S-adenosylmethionine decarboxylase proenzyme, here from Euryarchaeota, is the precursor of an enzyme of polyamine synthesis. The site considered here is a face of β-strands, bordered by loops and a short helical segment, where aliphatic and aromatic side chains lie among histidines and charged groups.

Target sequence: MVQVVVNDPIGMHVVLDLYECDPQILDDMEKVEEVLTKAAEVANATIIDKRFHKFSPQGVSGVVVVSESHIAIHTWPEHGYAAVDVYTCGDHTMPLKASEYIIKELKCKRPSIVKLDRGLLFKE

The binder is a 63-residue miniprotein that lays two helices against this face.

Starting binder sequence: YTSPKEFLEELKELMEKAKKNIKNPIALKGFITDMFDGFISHLKYYGDPETAKEAEEAMKKLL

Predicted starting complex, target first:
């Protein structure tokens, strides 16, 4: 018999579809990097690496790698849209607080948020 | 400024590092797919199908 024990998921994945963000911020690679870097700090996550790319004619893709996993963003400034993933592992991290910070700093007016608890433990 | 191809090589290097350091396999797979799917979508949207195909192939090898 398989029991589902819902007490220590391996990680939390917060998926953000951010609509009606400020297009000037979404196209500013340095600002986007700053926002995600601070979001990792808000999540109480330890930053390992950062990689960001600016598309021509516009748009940013980037990631802050943390020891617990990652925070990723892809922007479409022409649509005021950003796809953001805040994925952290461990009880010490606060991915929802990081998500709130990102929504605020991108000046998002219409956020869509999905929270996924990943890797539920099984006990037989 | 980096080109899309240069960034693809940065992502490949980063994902090989992540394979060594991220112990949670669900988190690792999520990391690979989150970055590559978004990057591929941008490449296709902005008319770089050659780099998009290279990125798709790289993602398949990593997964």

All structures and changes in binding described here come from computation, not experiment. Each mutant in this ranked series is made from, and compared with, the incumbent, the best design up to that point. Swaps are always in the binder.

## Position 14

When Leu14→Ala is introduced into the starting design, predicted binding holds steady. The leucine, in the first helix, rests against target Asp49, Arg51 and Val65, whereas alanine only grazes the first two. A new salt bridge from binder Glu13 to target Arg51 may offset the lost packing. Leu14 stays.

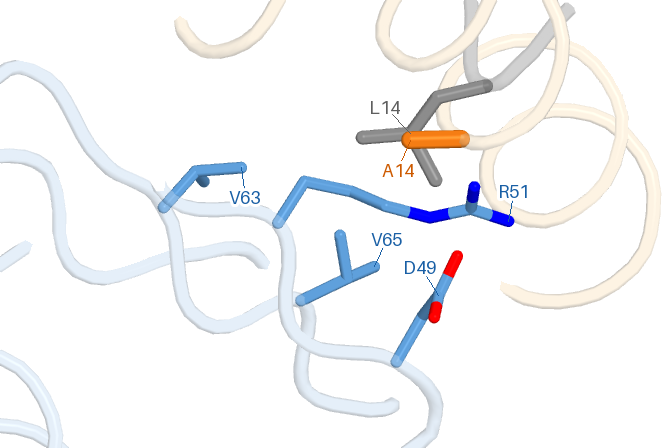
Leu14→Ala, with the old side chain gray, the new one orange, and target Asp49, Arg51, Val63 and Val65 blue. Dashes in these pictures mark polar contacts in a single prediction; only those that persist from model to model count as bonds in the text.

## Position 42

In the His42→Gln mutant, modelled recognition of the target is far better. Both side chains project from the second helix against target Phe55, His74 and Trp76 and hydrogen-bond to the backbone of Thr75. Glutamine adds hydrogen bonds to target His74 and the Val60 backbone. Its flexible amide, both donor and acceptor, probably matches the polar groups among these rings better than an imidazole does. This mutant becomes the incumbent.

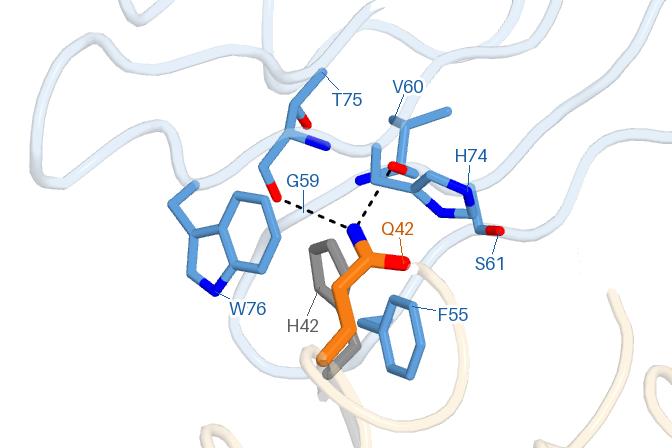
His42→Gln among target Phe55, Val60, His74, Thr75 and Trp76.

## Position 31

Relative to the incumbent, Phe31→Leu is predicted to favor complex formation. This second-helix position keeps its contacts with target Val65 and His70 but gives up Val63, while binder Met35 gains target Ser61 and binder Asn21 gains target Ile48. The smaller hydrophobe may let the helices settle more comfortably, although some peripheral contacts lapse. Leu31 is carried forward.

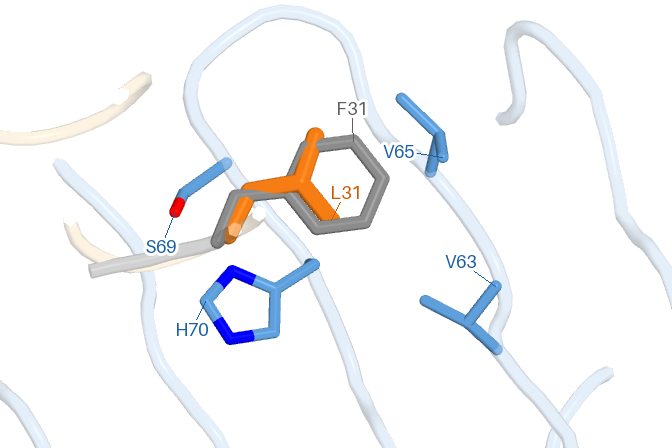
Phe31→Leu beside target Val63, Val65 and His70.

## Positions 22, 26 and 42

When Ile22→Glu, Ile26→Ala and Gln42→Arg are introduced together, computed binding declines sharply. Arginine still bonds to the backbone of target Thr75 but lacks glutamine's hydrogen bonds to Val60, Ser61 and His74. Position 22 loses its packing against target Ser69, and position 26 remains marginal. The disrupted amide network is a plausible cause, though not an isolated one. None of the swaps is kept.

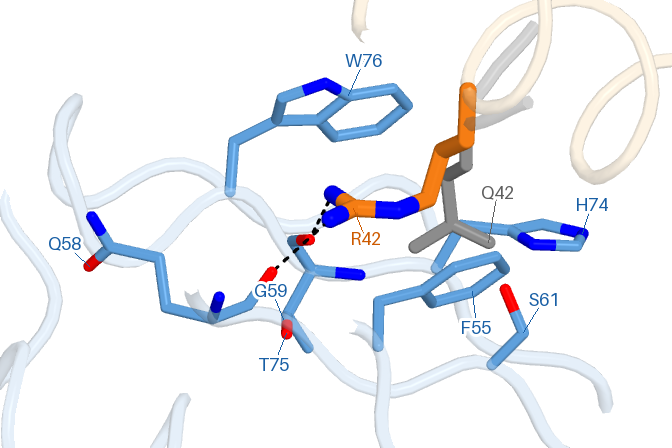
Gln42→Arg with target Phe55, Gln58, Ser61, His74 and Thr75.

## Positions 4 and 10

With Pro4→Trp and Glu10→Trp, both in the first helix, predicted recognition is far poorer. Proline lightly brushes target His53, but Trp4 finds no lasting partner. Trp10 lies against target Arg51 and Val63, while binder Phe7, Leu14 and Lys17 each lose a contact. The added bulk may displace the helix, and the incumbent stands.

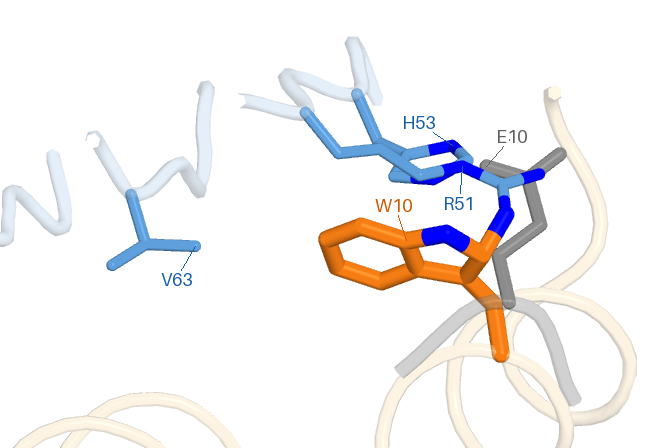
Glu10→Trp near target Arg51, His53 and Val63.

## Position 45

Tyr45→Phe is expected to leave complex formation essentially unaffected. Removing the hydroxyl eliminates hydrogen bonds to target Glu78 and His79, but the ring touches both and remains against Trp76. Those bonds seem to add little, perhaps because water competes for them. Tyr45 is retained.

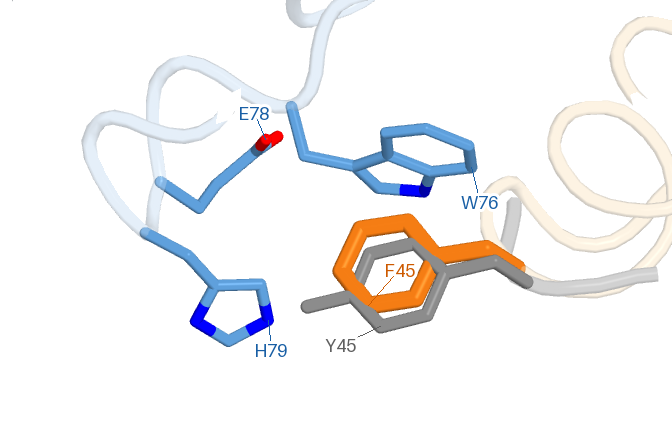
Tyr45→Phe beside target Trp76, Glu78 and His79.

## Position 26

When Ile26→His enters the incumbent, modelled binding hardly moves. Isoleucine, early in the second helix, only skims target Tyr87, Arg118 and Gly119, and histidine skims Tyr87 alone. There is apparently little here to lose, and the swap is not adopted.

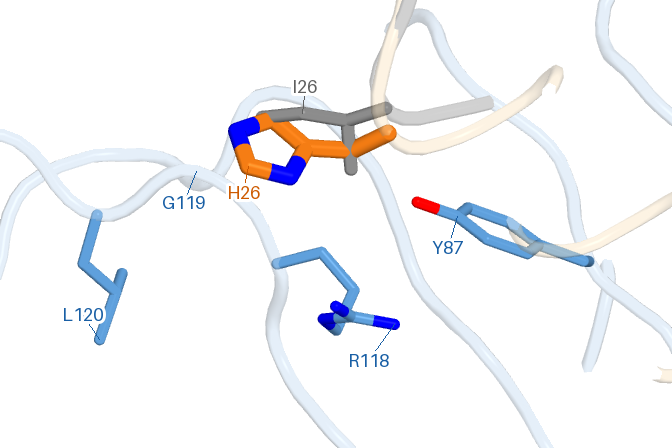
Ile26→His near target Tyr87, Arg118 and Gly119.

## Positions 21 and 48

In the mutant combining Asn21→Tyr and Asp48→Tyr, computed recognition is better. Tyr21 meets target Ile48, as the asparagine does, but offers a broader nonpolar surface. In a binder loop, Tyr48 reaches target Phe55, where aspartate has no stable contact. Either ring could account for the gain, and both pass into the new incumbent.

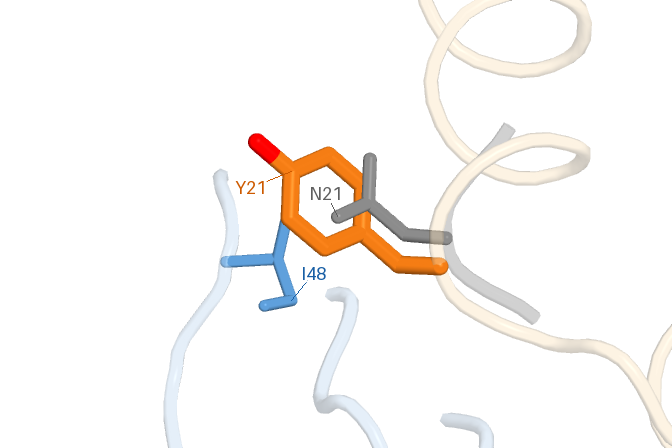
Asn21→Tyr beside target Ile48.

## Positions 31, 34 and 35

Relative to that incumbent, Leu31→Phe, Asp34→Phe and Met35→Val are predicted to disfavor complex formation strongly. Phe34 trades hydrogen bonds to target His13 and His70 for packing around Ala72 and Ala83. Val35 holds target Val63 but cannot match methionine's reach to Ser61 and Gly62. Lost polar pairing, lost reach and renewed bulk at 31 may all contribute, and all three swaps are dropped.

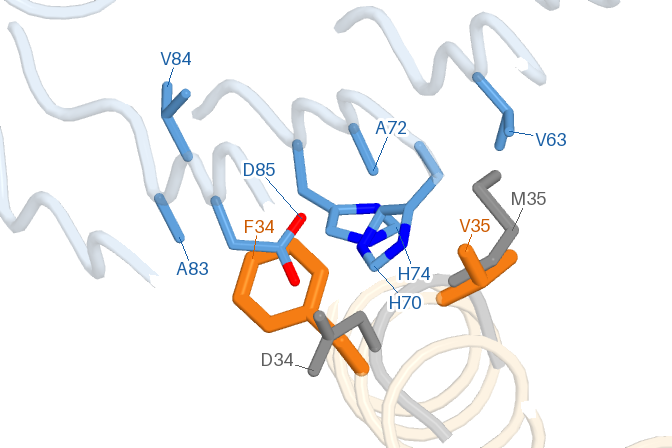
Asp34→Phe and Met35→Val with target Val63, His70, Ala72, His74 and Asp85.

## Positions 4 and 34

When Pro4→Leu and Asp34→Ala are introduced, predicted binding declines. Leucine preserves proline's contacts with target His53 and Phe55. Alanine removes a negative charge close to target Asp85, but also the hydrogen bonds to His13 and His70. Those bonds may outweigh the repulsion, though the accompanying swap leaves this uncertain. Neither is kept.

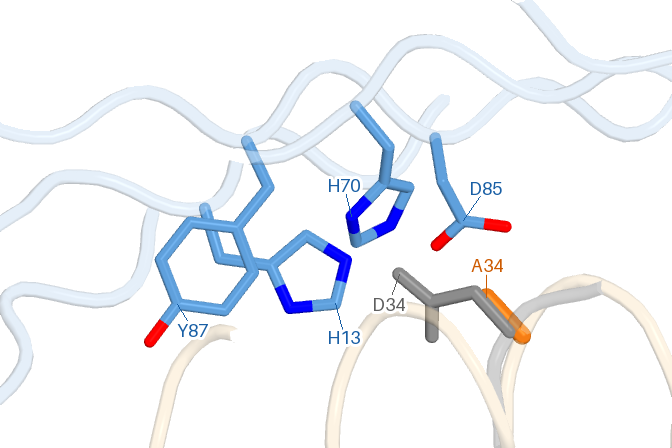
Asp34→Ala among target His13, His70, Asp85 and Tyr87.

## Positions 7, 14 and 26

In the mutant bearing Phe7→Asp, Leu14→Lys and Ile26→Glu, modelled recognition is much poorer. The new residues form salt bridges with target Arg51, Asp49 and Arg118, respectively, but surrender packing against Phe52, Val65 and Ile10. Charged groups are costly to strip of water, and these pairs probably fail to repay the lost hydrophobic contact. The incumbent remains.

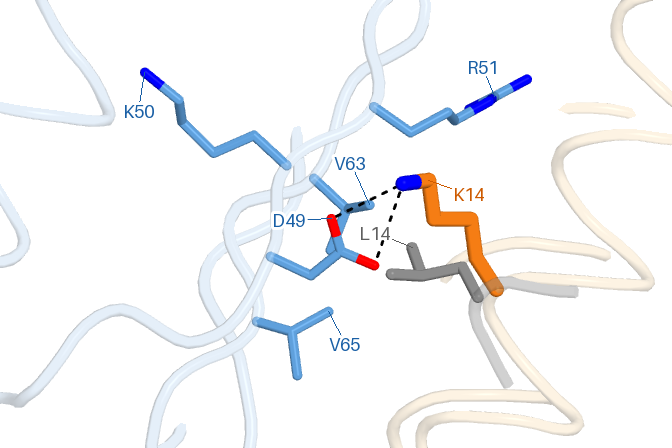
Leu14→Lys near target Asp49, Arg51 and Val65.

## Positions 31, 35 and 42

Relative to the incumbent, Leu31→Asn, Met35→Val and Gln42→Ile, all in the second helix, are predicted to make complex formation far less favorable. Isoleucine still lies against target Phe55 and Trp76, but its hydrocarbon side chain can form none of glutamine's hydrogen bonds. Asn31 bonds to the backbone of target Ser69 but leaves Val65, and Val35 retains only target Val63. The losses in polar pairing and nonpolar packing probably compound, though their shares cannot be separated. None of the three is carried forward.

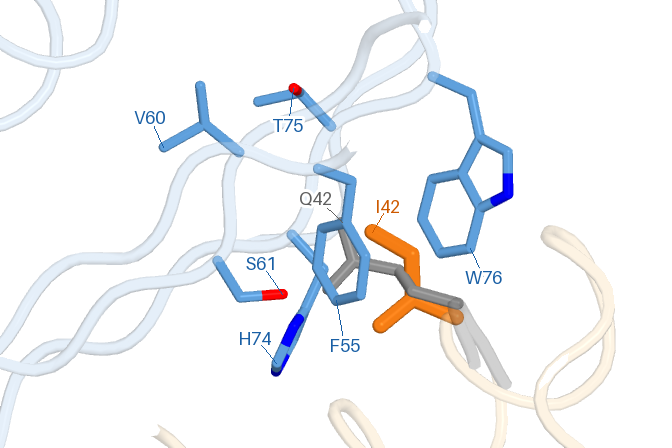
Gln42→Ile among target Phe55, Val60, Ser61, His74, Thr75 and Trp76.

## Position 48

When Tyr48→Lys is introduced into the incumbent, computed binding holds steady. Lysine abandons target Phe55 and finds no lasting replacement. That contact thus appears dispensable, which suggests that the earlier two-tyrosine gain owes more to Tyr21, or to the removal of binder Asp48. Tyr48 nevertheless stays.

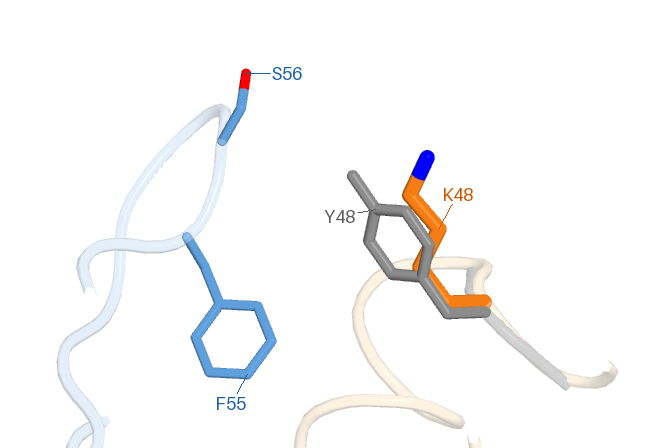
Tyr48→Lys beside target Phe55 and Ser56.

## Positions 7, 17 and 26

When Phe7→Leu, Lys17→Arg and Ile26→Met are combined, predicted binding falls steeply. Phenylalanine spans target Arg51, Phe52 and His53, whereas leucine reaches only His53. Arg17 keeps the salt bridge to target Asp49 but brings its charge close to Arg51. These changes may outweigh the extra contacts of Met26 with target Arg118 and Gly119. The mutant is set aside.

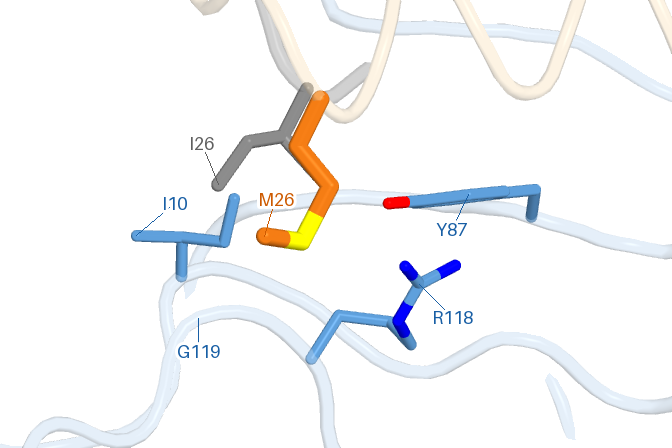
Ile26→Met with target Ile10, Arg118 and Gly119.

## Positions 1, 2 and 24

With the loop swaps Tyr1→Gln, Thr2→Gln and Asn24→Val, computed recognition is better. Gln2 preserves a hydrogen bond to target His53 and also lies against it. Val24 meets target Cys89, where asparagine merely brushes Ile10, and position 1 stays unengaged. Better packing at the rim is a reasonable explanation, though no single swap can be credited. All three are carried forward.

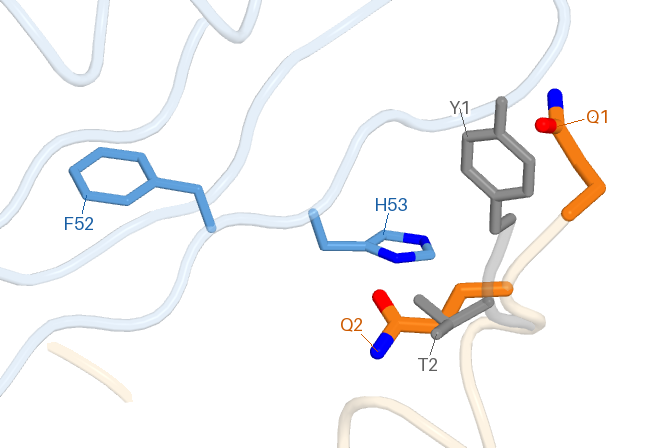
Thr2→Gln and Tyr1→Gln near target Phe52 and His53.

## Position 41

Relative to the new incumbent, Ser41→Ala makes little predicted difference to complex formation. Both small residues sit against target Trp76, so the hydroxyl appears unnecessary at this point on the second helix. Ser41 is retained.

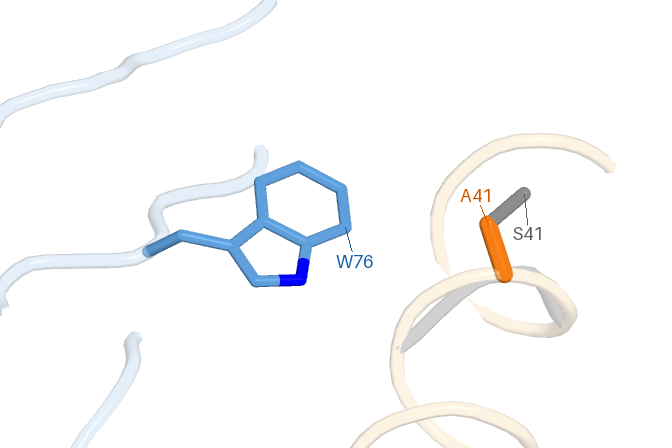
Ser41→Ala beside target Trp76.

## Positions 39, 43 and 45

When Phe39→Lys, Leu43→Ser and Tyr45→His are introduced, modelled binding declines severely. In the incumbent, Phe39 and Leu43 both contact target Phe55, and Tyr45 lies against target Trp76. The mutant cannot be placed reliably on the target, so its contacts are unknown. Polar replacements plausibly undo this hydrophobic cluster, and none is adopted.

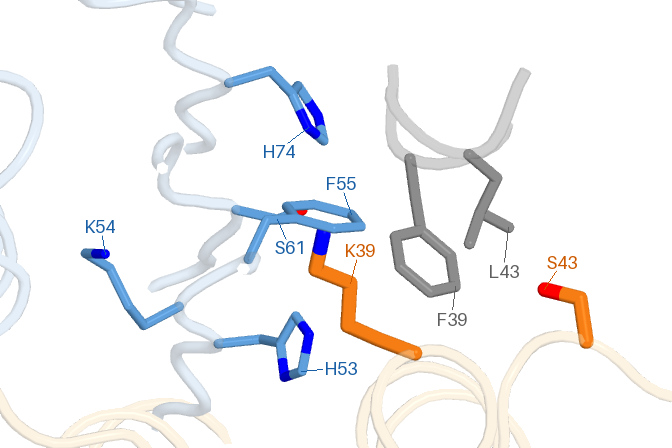
Phe39→Lys and Leu43→Ser, laid onto the incumbent's pose, near target Phe55, Ser61 and His74.

## Positions 31 and 34

In the mutant pairing Leu31→Phe with Asp34→Ala, predicted recognition is far poorer. Phenylalanine regains target Val63, while alanine again forfeits the hydrogen bonds to target His13 and His70. Binder Ala27 also loses its backbone hydrogen bond to target Ser69. The decline exceeds that of the earlier Ala34 mutant, consistent with a cost from each swap. The incumbent holds.

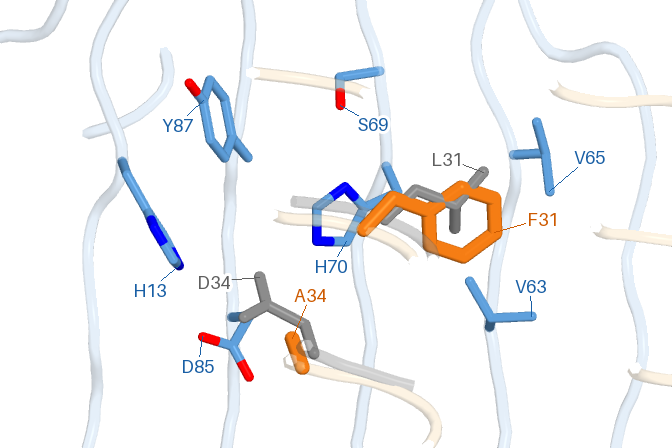
Asp34→Ala and Leu31→Phe with target His13, Val63, Val65, His70 and Asp85.

## Positions 21 and 31

Relative to the incumbent, Tyr21→Asn and Leu31→Phe are expected to disfavor complex formation. Both restore starting residues. Asn21 leaves target Ile48 and only grazes Ser67, while Phe31 once more adds target Val63. The result fits a preference for tyrosine at 21 and leucine at 31 without separating the two. Both reversions are discarded.

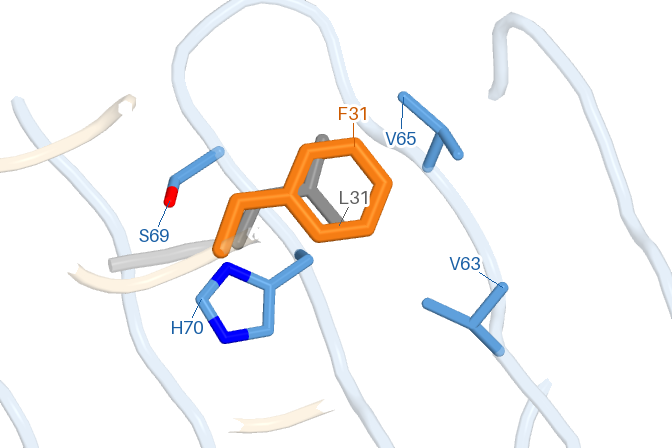
Leu31→Phe among target Val63, Val65, Ser69 and His70.

## The resulting interface

The best design of the series carries Gln1, Gln2, Tyr21, Val24, Leu31, Gln42 and Tyr48, and is predicted to bind far better than the start, with a confidently modelled interface.

Final binder sequence: QQSPKEFLEELKELMEKAKKYIKVPIALKGLITDMFDGFISQLKYYGYPETAKEAEEAMKKLL

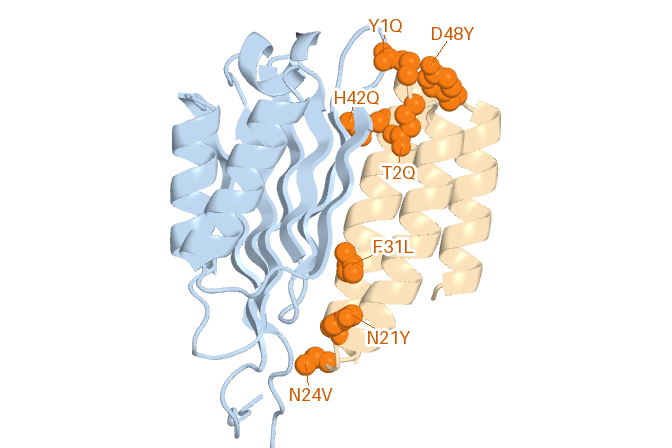
The final complex, with the target pale blue, the binder pale orange and side chains that differ from the start as orange spheres.

The predictions favor a second helix that combines fitted hydrophobes with well-placed polar groups. Glutamine at 42 has the clearest support, bonding to the target backbone beside Phe55, His74 and Trp76. At 31, leucine is preferred to phenylalanine against target Val65 and His70. Combined swaps suggest, less directly, keeping Asp34 for target His13 and His70, a long nonpolar chain at 35, and hydrophobes at 39 and 43 around target Phe55. Either tyrosine or phenylalanine serves at 45.

On the first helix, the favored designs place aromatic rings at 7, across target Arg51 to His53, and at 21, against target Ile48, with Gln2 and Val24 adding contacts from the loops. Positions 14, 26, 41 and 48 each tolerate the single swap tried. The mutants predicted to fare worst warn against tryptophans at 4 and 10, charges in place of packed hydrophobes, and replacements that sacrifice the hydrogen bonds of Asp34 or Gln42.